# Editing a minibinder against an AraC effector-binding domain

A tyrosine on a loop, just beyond a helical tryptophan, marks the binding site on this target, an AraC effector-binding domain-containing protein from the Nitrospinae/Tectomicrobia group. The sequence shown may be a single domain of that protein.

Target sequence: MAVKLIVKVERREAVRGAGLRESAEVLIEASTEVSTEVSTEAAGRLWGRLISRCGSWPTGGWPAAGALAAGTLTAGAPFGLRQEDGGYAACRPIPPGAPVPEGLSEIEMPGGWYAGAIHKGAYDRIGDTLRRIEEEWLPYGGFRRVAGPVVERYLNDPREVPEAGLRTEVCLPVAPDPIE

Starting minibinder, 66 residues: MEKIKYDSLSDFLSLLFSEEEVKEILELYGLPDDKVTVYKKDGFYFYYYDNGEGILYIPSDYIEEV

Predicted starting complex, target first:
């Protein structure tokens, strides 16, 4: 029995972020080398570099378990951008006007419509949830996929929960169909 | 199409999910537990708040018969 798929569609404002990018070429090489868990390890290494360069970054990080009840889970969550060319960006939101930390790039989560679903479990299975949005929902959702990165919002801290407890919002950029 | 109003989103979701699942859905998706209008089309349930936001799609084949 497949897990129930719930897709939320909403329009979002662009989010200013600070982060690091990796090219598709680097990510592919990492995935085929020593580690069979390369997507998780590669992402983890990039996130490690990001945290190291942020220093004492102001809080806006991982929501506490109690904050889940407040309904604000995704607003300040760290995010990943899976680029159309296979690249990846690891980012944290930063306030408008805040300086970008040394050694990081300013990276925008684009505004627009997104079709999002909560992925439960291992990061390396996020592609399964994305595929379900594309194959099960998109043909009937009244929206079409548009250009832009797939957005992943990491809703809890992998250092504080077991892998089965991980929650990630997977967001597909979409636009309303011009039906009539 | 047939539209059904619920006093809260959780009243609707409770037809499909356990109490714990409903709480998790509202929390993880950041959904206000406000009045919603729900209708079924093409094997999916659609809901919207009075302000027209928060469209949620749930395949109807996940629905337990009452």
């Amino acid at each position: 029995m497949a897990v129930k798929l719930i897709v939320k569609v909403e329009r979002r404002e662009a989010v200013r972020g600070a982060g690091l990018r990796e090219s598709a070429e680097v990510l592919i090489e990492a995935s085929t080398e020593v580690s069979t868990e390369v997507s998780t390890e590669a992402a983890g290494r990039l996130w490690g570099r990001l945290i190291s360069r942020c220093g004492s970054w102001p809080t806006g990080g991982w929501p506490a378990a109690g904050a889940l009840a407040a309904g604000t889970l995704t607003a300040g969550a760290p995010f990943g951008l899976r680029q159309e060319d296979g690249g990846y960006a690891a980012c944290r939101p930063i306030p408008p006007g805040a300086p970008v930390p040394e050694g990081l790039s300013e990276i925008e989560m684009p505004g627009g419509w997104y079709a999002g679903a909560i992925h439960k479990g291992a990061y390396d299975r996020i592609g399964d949830t994305l595929r379900r949005i594309e194959e099960e929902w998109l043909p009937y959702g009244g929206f079409r996929r548009v250009a832009g990165p797939v957005v992943e919002r990491y809703l809890n801290d992998p250092r504080e929960v077991p892998e089965a407890g991980l929650r990630t919002e997977v967001c597909l950029p979409v636009a309303p169909d011009p039906i009539e | 199409m047939e539209k059904i109003k619920y006093d809260s989103l959780s009243d609707f979701l409770s037809l499909l999910f356990s109490e714990e699942e409903v709480k998790e859905i509202l929390e993880l998706y950041g959904l206000p537990d406000d009045k919603v209008t729900v209708y079924k089309k093409d094997g999916f349930y659609f809901y919207y708040y009075d302000n027209g936001e928060g469209i949620l799609y749930i395949p109807s084949d996940y629905i337990e018969e009452v």

All structures here are computed, and every effect on binding is a judgment from a modelled interface rather than a measurement.

At the start, binder F44 rests on that tyrosine, target Y140. Binder helix 2 lies against target I6, K8 and I118, with its E24 forming salt bridges to target K120 and R167. Each mutant is made from, and compared with, the best design so far, called the working design.

## 1. F44Y

Binder F44, on strand 3, lies against target Y140. Changing it to tyrosine is predicted to be harmless but no improvement, so F44 stays. The new ring meets Y140 too, and its hydroxyl apparently finds no useful partner.

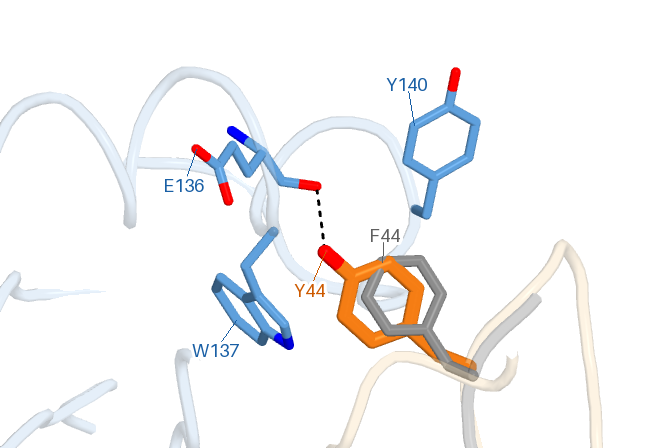
F44Y beside target E136, W137 and Y140, with the old side chain gray, the new one orange and target residues blue. Only one of the repeated predictions is pictured each time, with dashes for its possible hydrogen bonds; the text follows the consensus of the predictions, so the two can differ.

## 2. F46R

On the same strand, binder F46 only grazes target Y140. The arginine mutant is a better predicted binder and becomes the working design. R46 hydrogen-bonds to the backbone of Y140, while binder F44, I55 and I58 gain packing against target W137, V9 and I6, respectively. A long hydrogen-bond donor probably suits this loop better than a ring that hardly reaches it.

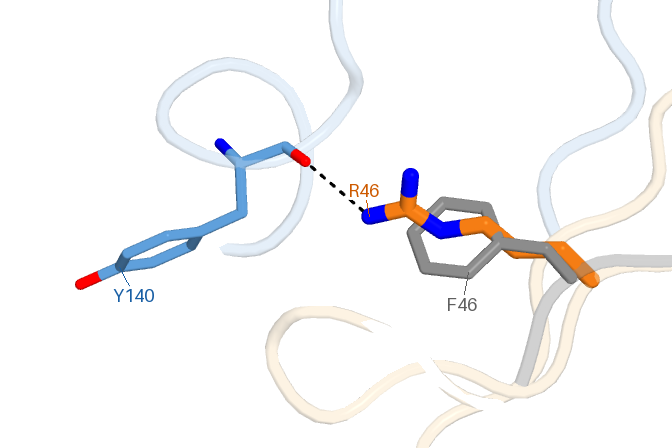
F46R beside target Y140.

## 3. L16I

Binder L16, in helix 1, makes marginal contact with target K4. Isoleucine is expected neither to help nor to hurt, and the working design is unchanged. I16 packs against K4 and makes a backbone hydrogen bond to it. Among other shifts, binder Y62 bonds to the target L5 backbone, but binder Y57 loses packing on target G141, so gains and losses may cancel.

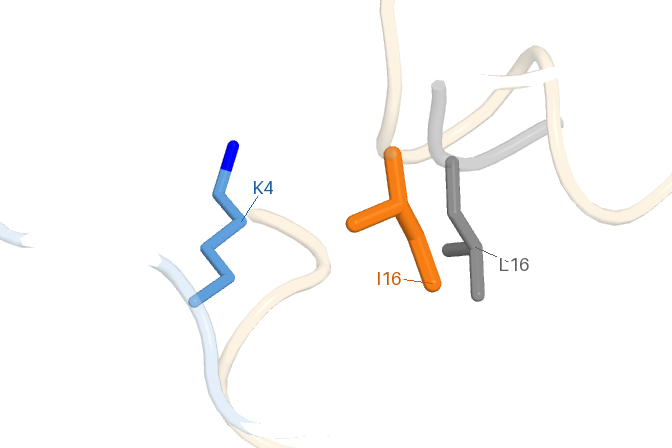
L16I beside target K4.

## 4. L28P

Binder L28, in helix 2, leans on target I118 and R167. Proline here is predicted to be damaging and is dropped. P28 keeps only the I118 contact, and binder F17 and Y29 lose their packing on target I6. Proline lacks the backbone NH that a helix uses for hydrogen bonding, so it may distort this segment.

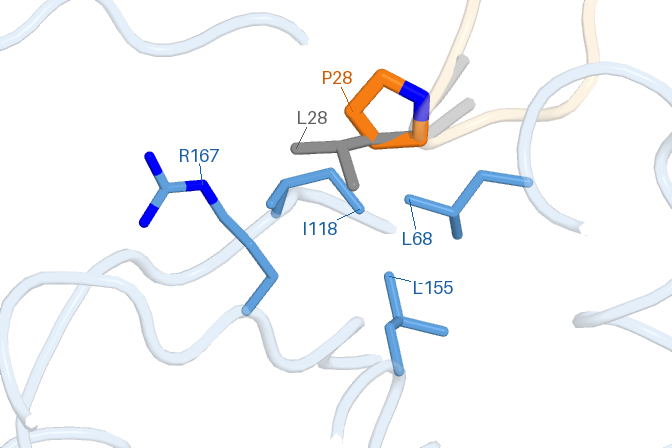
L28P among target L68, I118, L155 and R167.

## 5. E53D

Binder E53 sits in a loop with no consistent target contact. Shortening it to aspartate is expected to help greatly, and the edit is carried forward. D53 packs against target R11, forms a salt bridge with it and pairs with its backbone. Binder Y49 now reaches target K8 and E10, and binder I55 moves its packing from target V9 to F143. Because the charge is unchanged, the likely advantage is geometric: a shorter acid may let backbone and side chain engage R11 together.

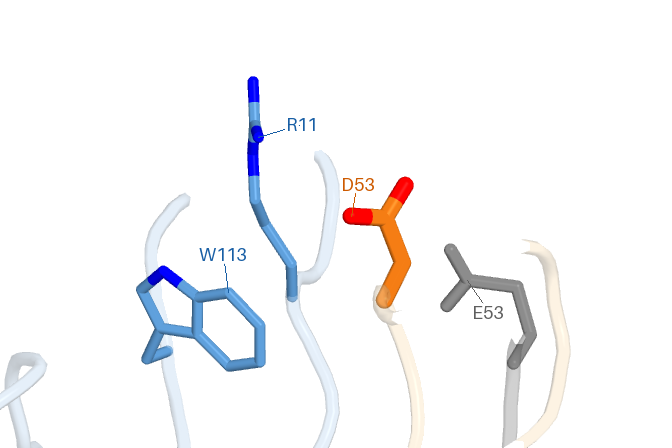
E53D near target R11 and W113, with the old binder overlaid on the new pose.

## 6. Y57F

Binder Y57, on strand 4, pairs backbones with target V7, packs against V7, V9, W137 and G141, and hydrogen-bonds to the G141 backbone. Phenylalanine gives a far poorer predicted binder, so tyrosine stays. The pairing and packing survive, but the bond to G141 disappears, which points to the hydroxyl as the important feature.

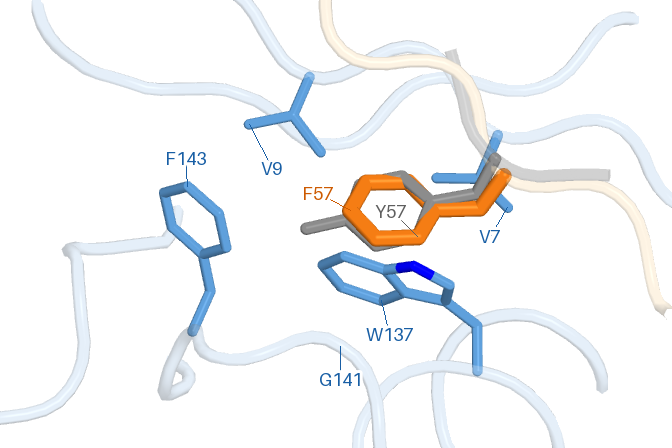
Y57F among target V7, V9, W137, G141 and F143.

## 7. I55L

Binder I55, also on strand 4, pairs backbones with target V9 and touches F143. Its isomer leucine is predicted to be very harmful and is set aside. The binder shifts, leaving L55 just brushing target K8 and V9 and breaking the backbone bond between binder D53 and target R11. Isoleucine branches at its β-carbon, a shape that favors strands and may keep this one aligned.

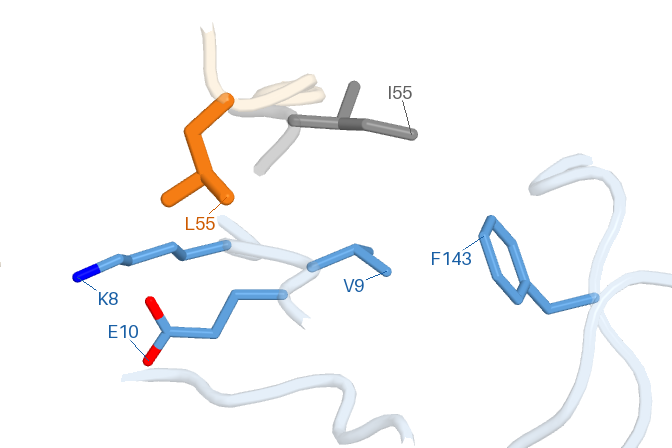
I55L near target K8, V9, E10 and F143.

## 8. L16I

In the working design, which now carries F46R+E53D, binder L16 has no lasting target contact. Isoleucine is predicted to be advantageous and is kept. I16 again gains packing and a backbone hydrogen bond with target K4, and binder Y62 bonds to the target L5 backbone. Unlike in mutant 3, binder Y57 loses nothing, which may explain the difference. An edit's value can depend on the rest of the design.

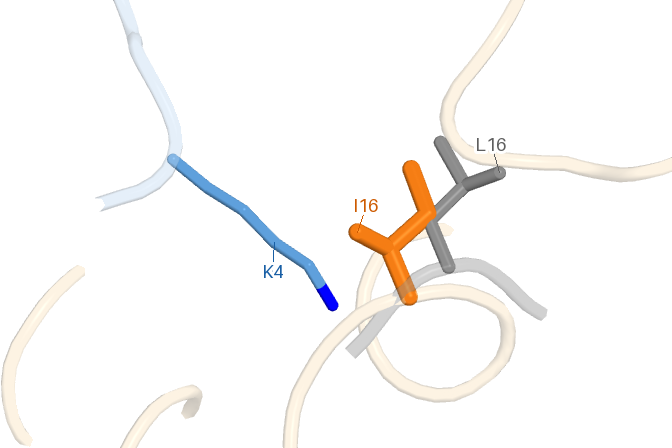
L16I next to target K4.

## 9. G54I

Binder G54, on strand 4, lightly touches target V9 and E10. Placing isoleucine here is expected to hurt, so glycine remains. I54 packs against target K8, while binder Y49 loses both K8 and E10. Despite new contacts elsewhere, the added bulk may crowd Y49 or restrict a backbone that needs glycine's flexibility.

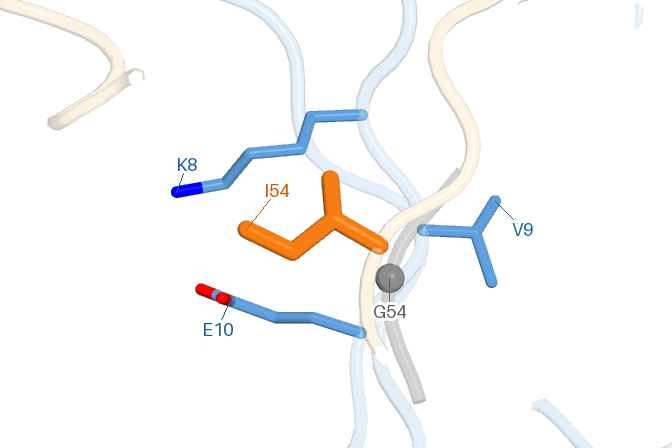
G54I beside target K8, V9 and E10.

## 10. L28D

This edit puts an acid in place of binder L28, which contacts target I118 and R167. It is predicted to be tolerated, without benefit, and L28 stays. D28 keeps both neighbors and adds a salt bridge to R167, perhaps just repaying the cost of partly burying a charge. The result suggests that proline's problem was its backbone more than the loss of leucine.

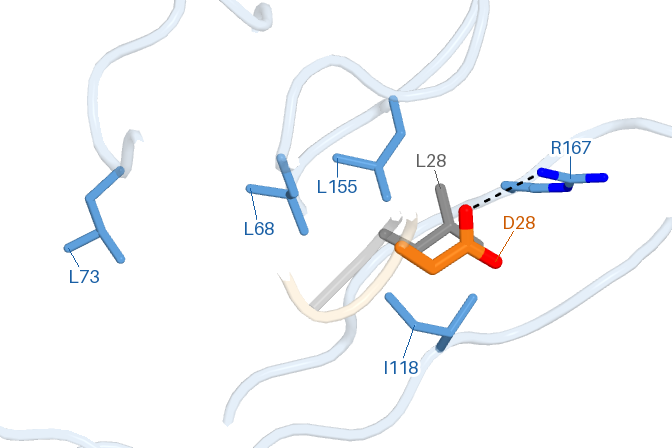
L28D among target L68, L73, I118, L155 and R167.

## 11. Y57F

With binder I16 in place, Y57 still lies along target V7, V9 and W137 and bonds to the G141 backbone. Removing its hydroxyl is predicted to be severely damaging, and the edit is rejected. F57 keeps the backbone pairing but loses the G141 bond and its packing on V7, while binder Y49 loses target K8 and E10. The missing G141 bond, shared with mutant 6, is the likeliest cause.

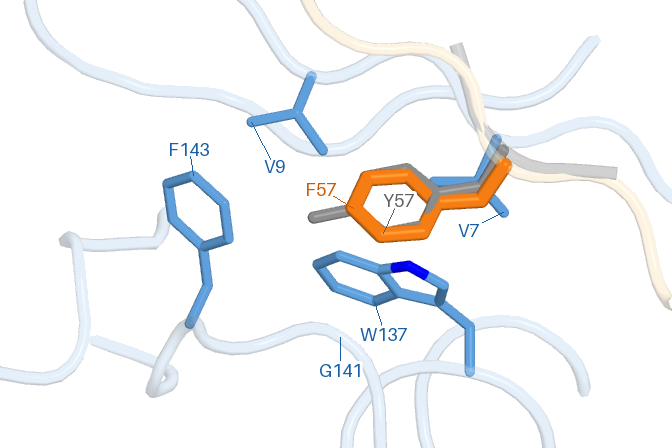
Y57F surrounded by target V7, V9, W137, G141 and F143.

## 12. I55L

Leucine now replaces binder I55 in the updated working design, where I55 pairs with target V9 and rests on F143. The mutant is a much poorer predicted binder and is discarded. This time the backbone pairing holds, but L55 packs against target V9 and W113, and binder Y49 loses its contacts. Both leucine mutants give up F143, suggesting that side-chain fit matters as well as strand preference.

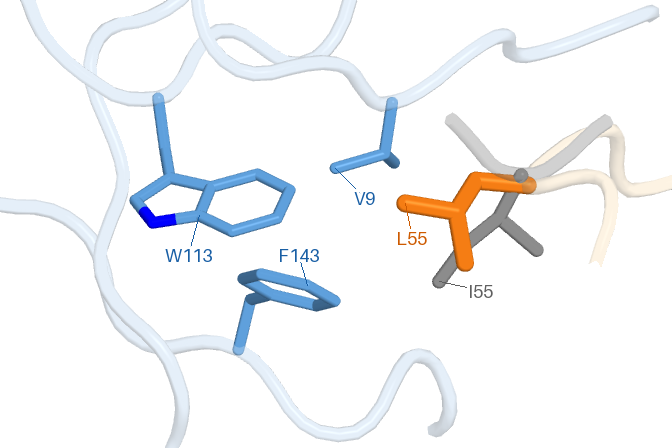
I55L near target V9, W113 and F143.

## 13. D42N

Binder D42, in a loop, scarcely reaches target Y140. Swapping its acid for an amide is expected to hurt badly, so D42 stays. N42 touches Y140 just as faintly. Elsewhere, binder Y49 loses target K8 and E10, while binder Y29 and L31 gain packing. These contacts do not explain so large an effect.

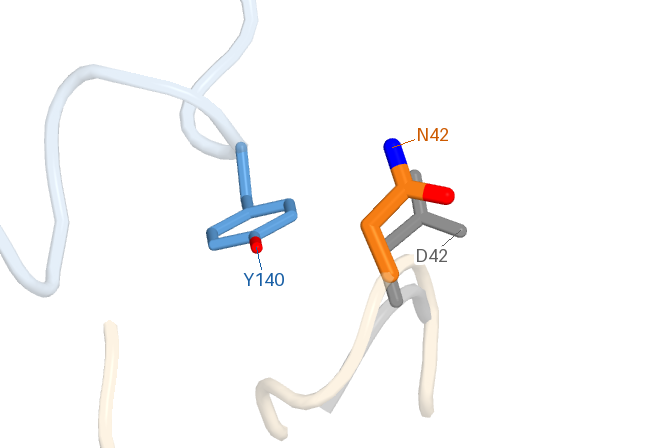
D42N beside target Y140.

## 14. Y29R

Binder Y29, in helix 2, packs among target I6, K8 and I118, hydrogen-bonds to the I6 and I118 backbones, and bonds to K8 through its own backbone. Arginine is predicted to be highly harmful and is not adopted. R29 trades the I118 bond for one to target G116 and no longer packs on I6; binder Y49 also disengages. A flexible, charged chain probably cannot fill this space as the ring does, especially beside the positive K8.

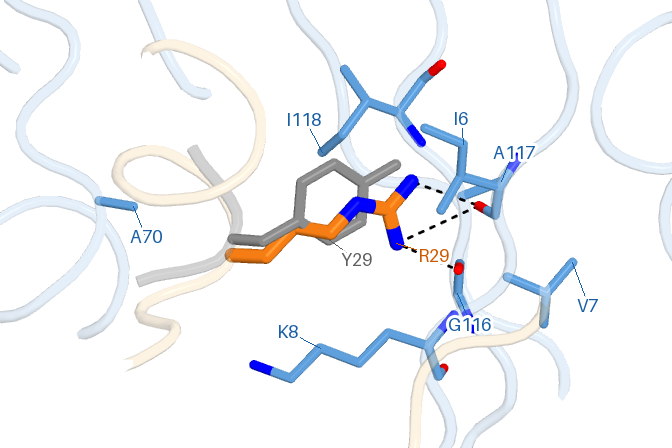
Y29R among target I6, V7, K8, A70, G116, A117 and I118.

## 15. Y49F

Binder Y49, on strand 3, lies against target K8 and E10 and hydrogen-bonds to E10. Phenylalanine makes a comparable predicted binder, leaving the working design as it is. F49 retains only the K8 contact. The E10 bond thus seems dispensable, and its loss alone is unlikely to explain the earlier setbacks.

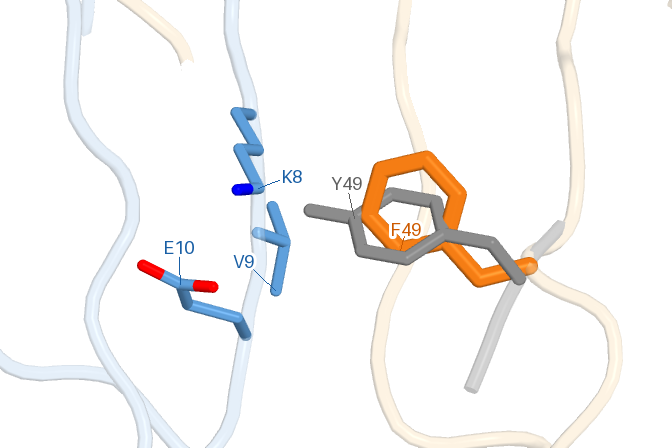
Y49F beside target K8, V9 and E10.

## 16. I16A

Binder I16 meets target K4 through packing and a backbone hydrogen bond. Trimming it to alanine is predicted to be harmless, though without gain, so I16 stays. A16 loses the packing but keeps the bond, suggesting that bulk matters little here.

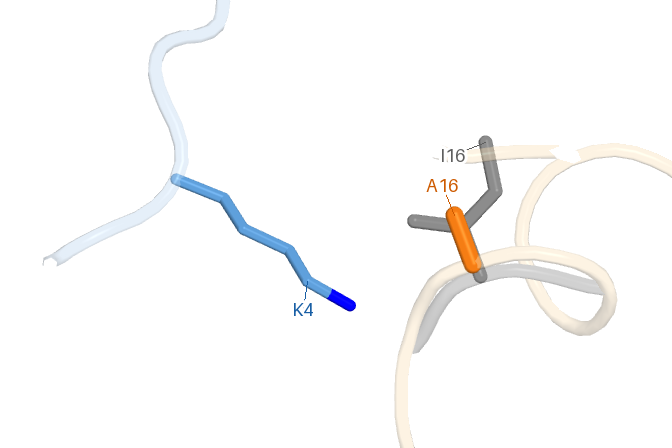
I16A beside target K4.

## What this target wants from a binder

The best design overall carries L16I+F46R+E53D. It is a far better predicted binder than the start, and its interface is modelled with confidence.

Final sequence: MEKIKYDSLSDFLSLIFSEEEVKEILELYGLPDDKVTVYKKDGFYRYYYDNGDGILYIPSDYIEEV

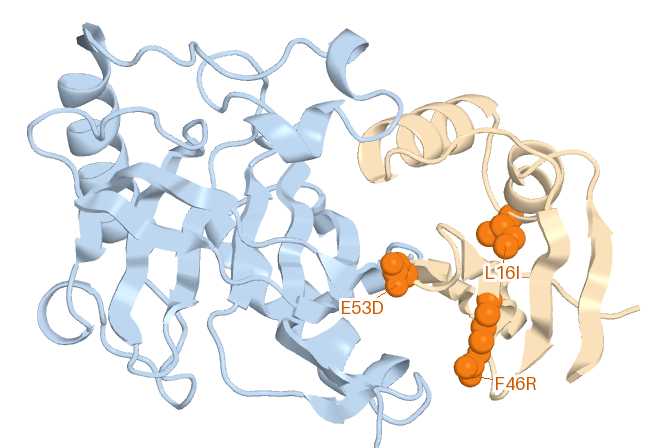
The final complex, with the target pale blue, the binder pale orange and the side chains that differ from the start as orange spheres.

The predictions favor a binder that pairs its backbone with target V7, V9 and R11, using closely fitted side chains. Binder position 57 needs tyrosine, whose hydroxyl reaches target G141. Position 55 prefers isoleucine against target F143, and position 53 prefers the short acid aspartate at target R11.

Around that strand, they favor binder Y29 between target I6 and I118, and binder R46 bonding to the target Y140 backbone. Binder D42 is worth keeping, though the reason is unclear. Isoleucine at binder position 16 is predicted to be helpful only once D53 is present, and alanine does about as well. There is also room for tyrosine at binder position 44, phenylalanine at 49 and aspartate at 28.

In the binder, the predictions disfavor proline at 28, arginine at 29 and bulky isoleucine at 54. They also warn against the seemingly conservative Y57F, I55L and D42N, each of which is expected to hurt greatly.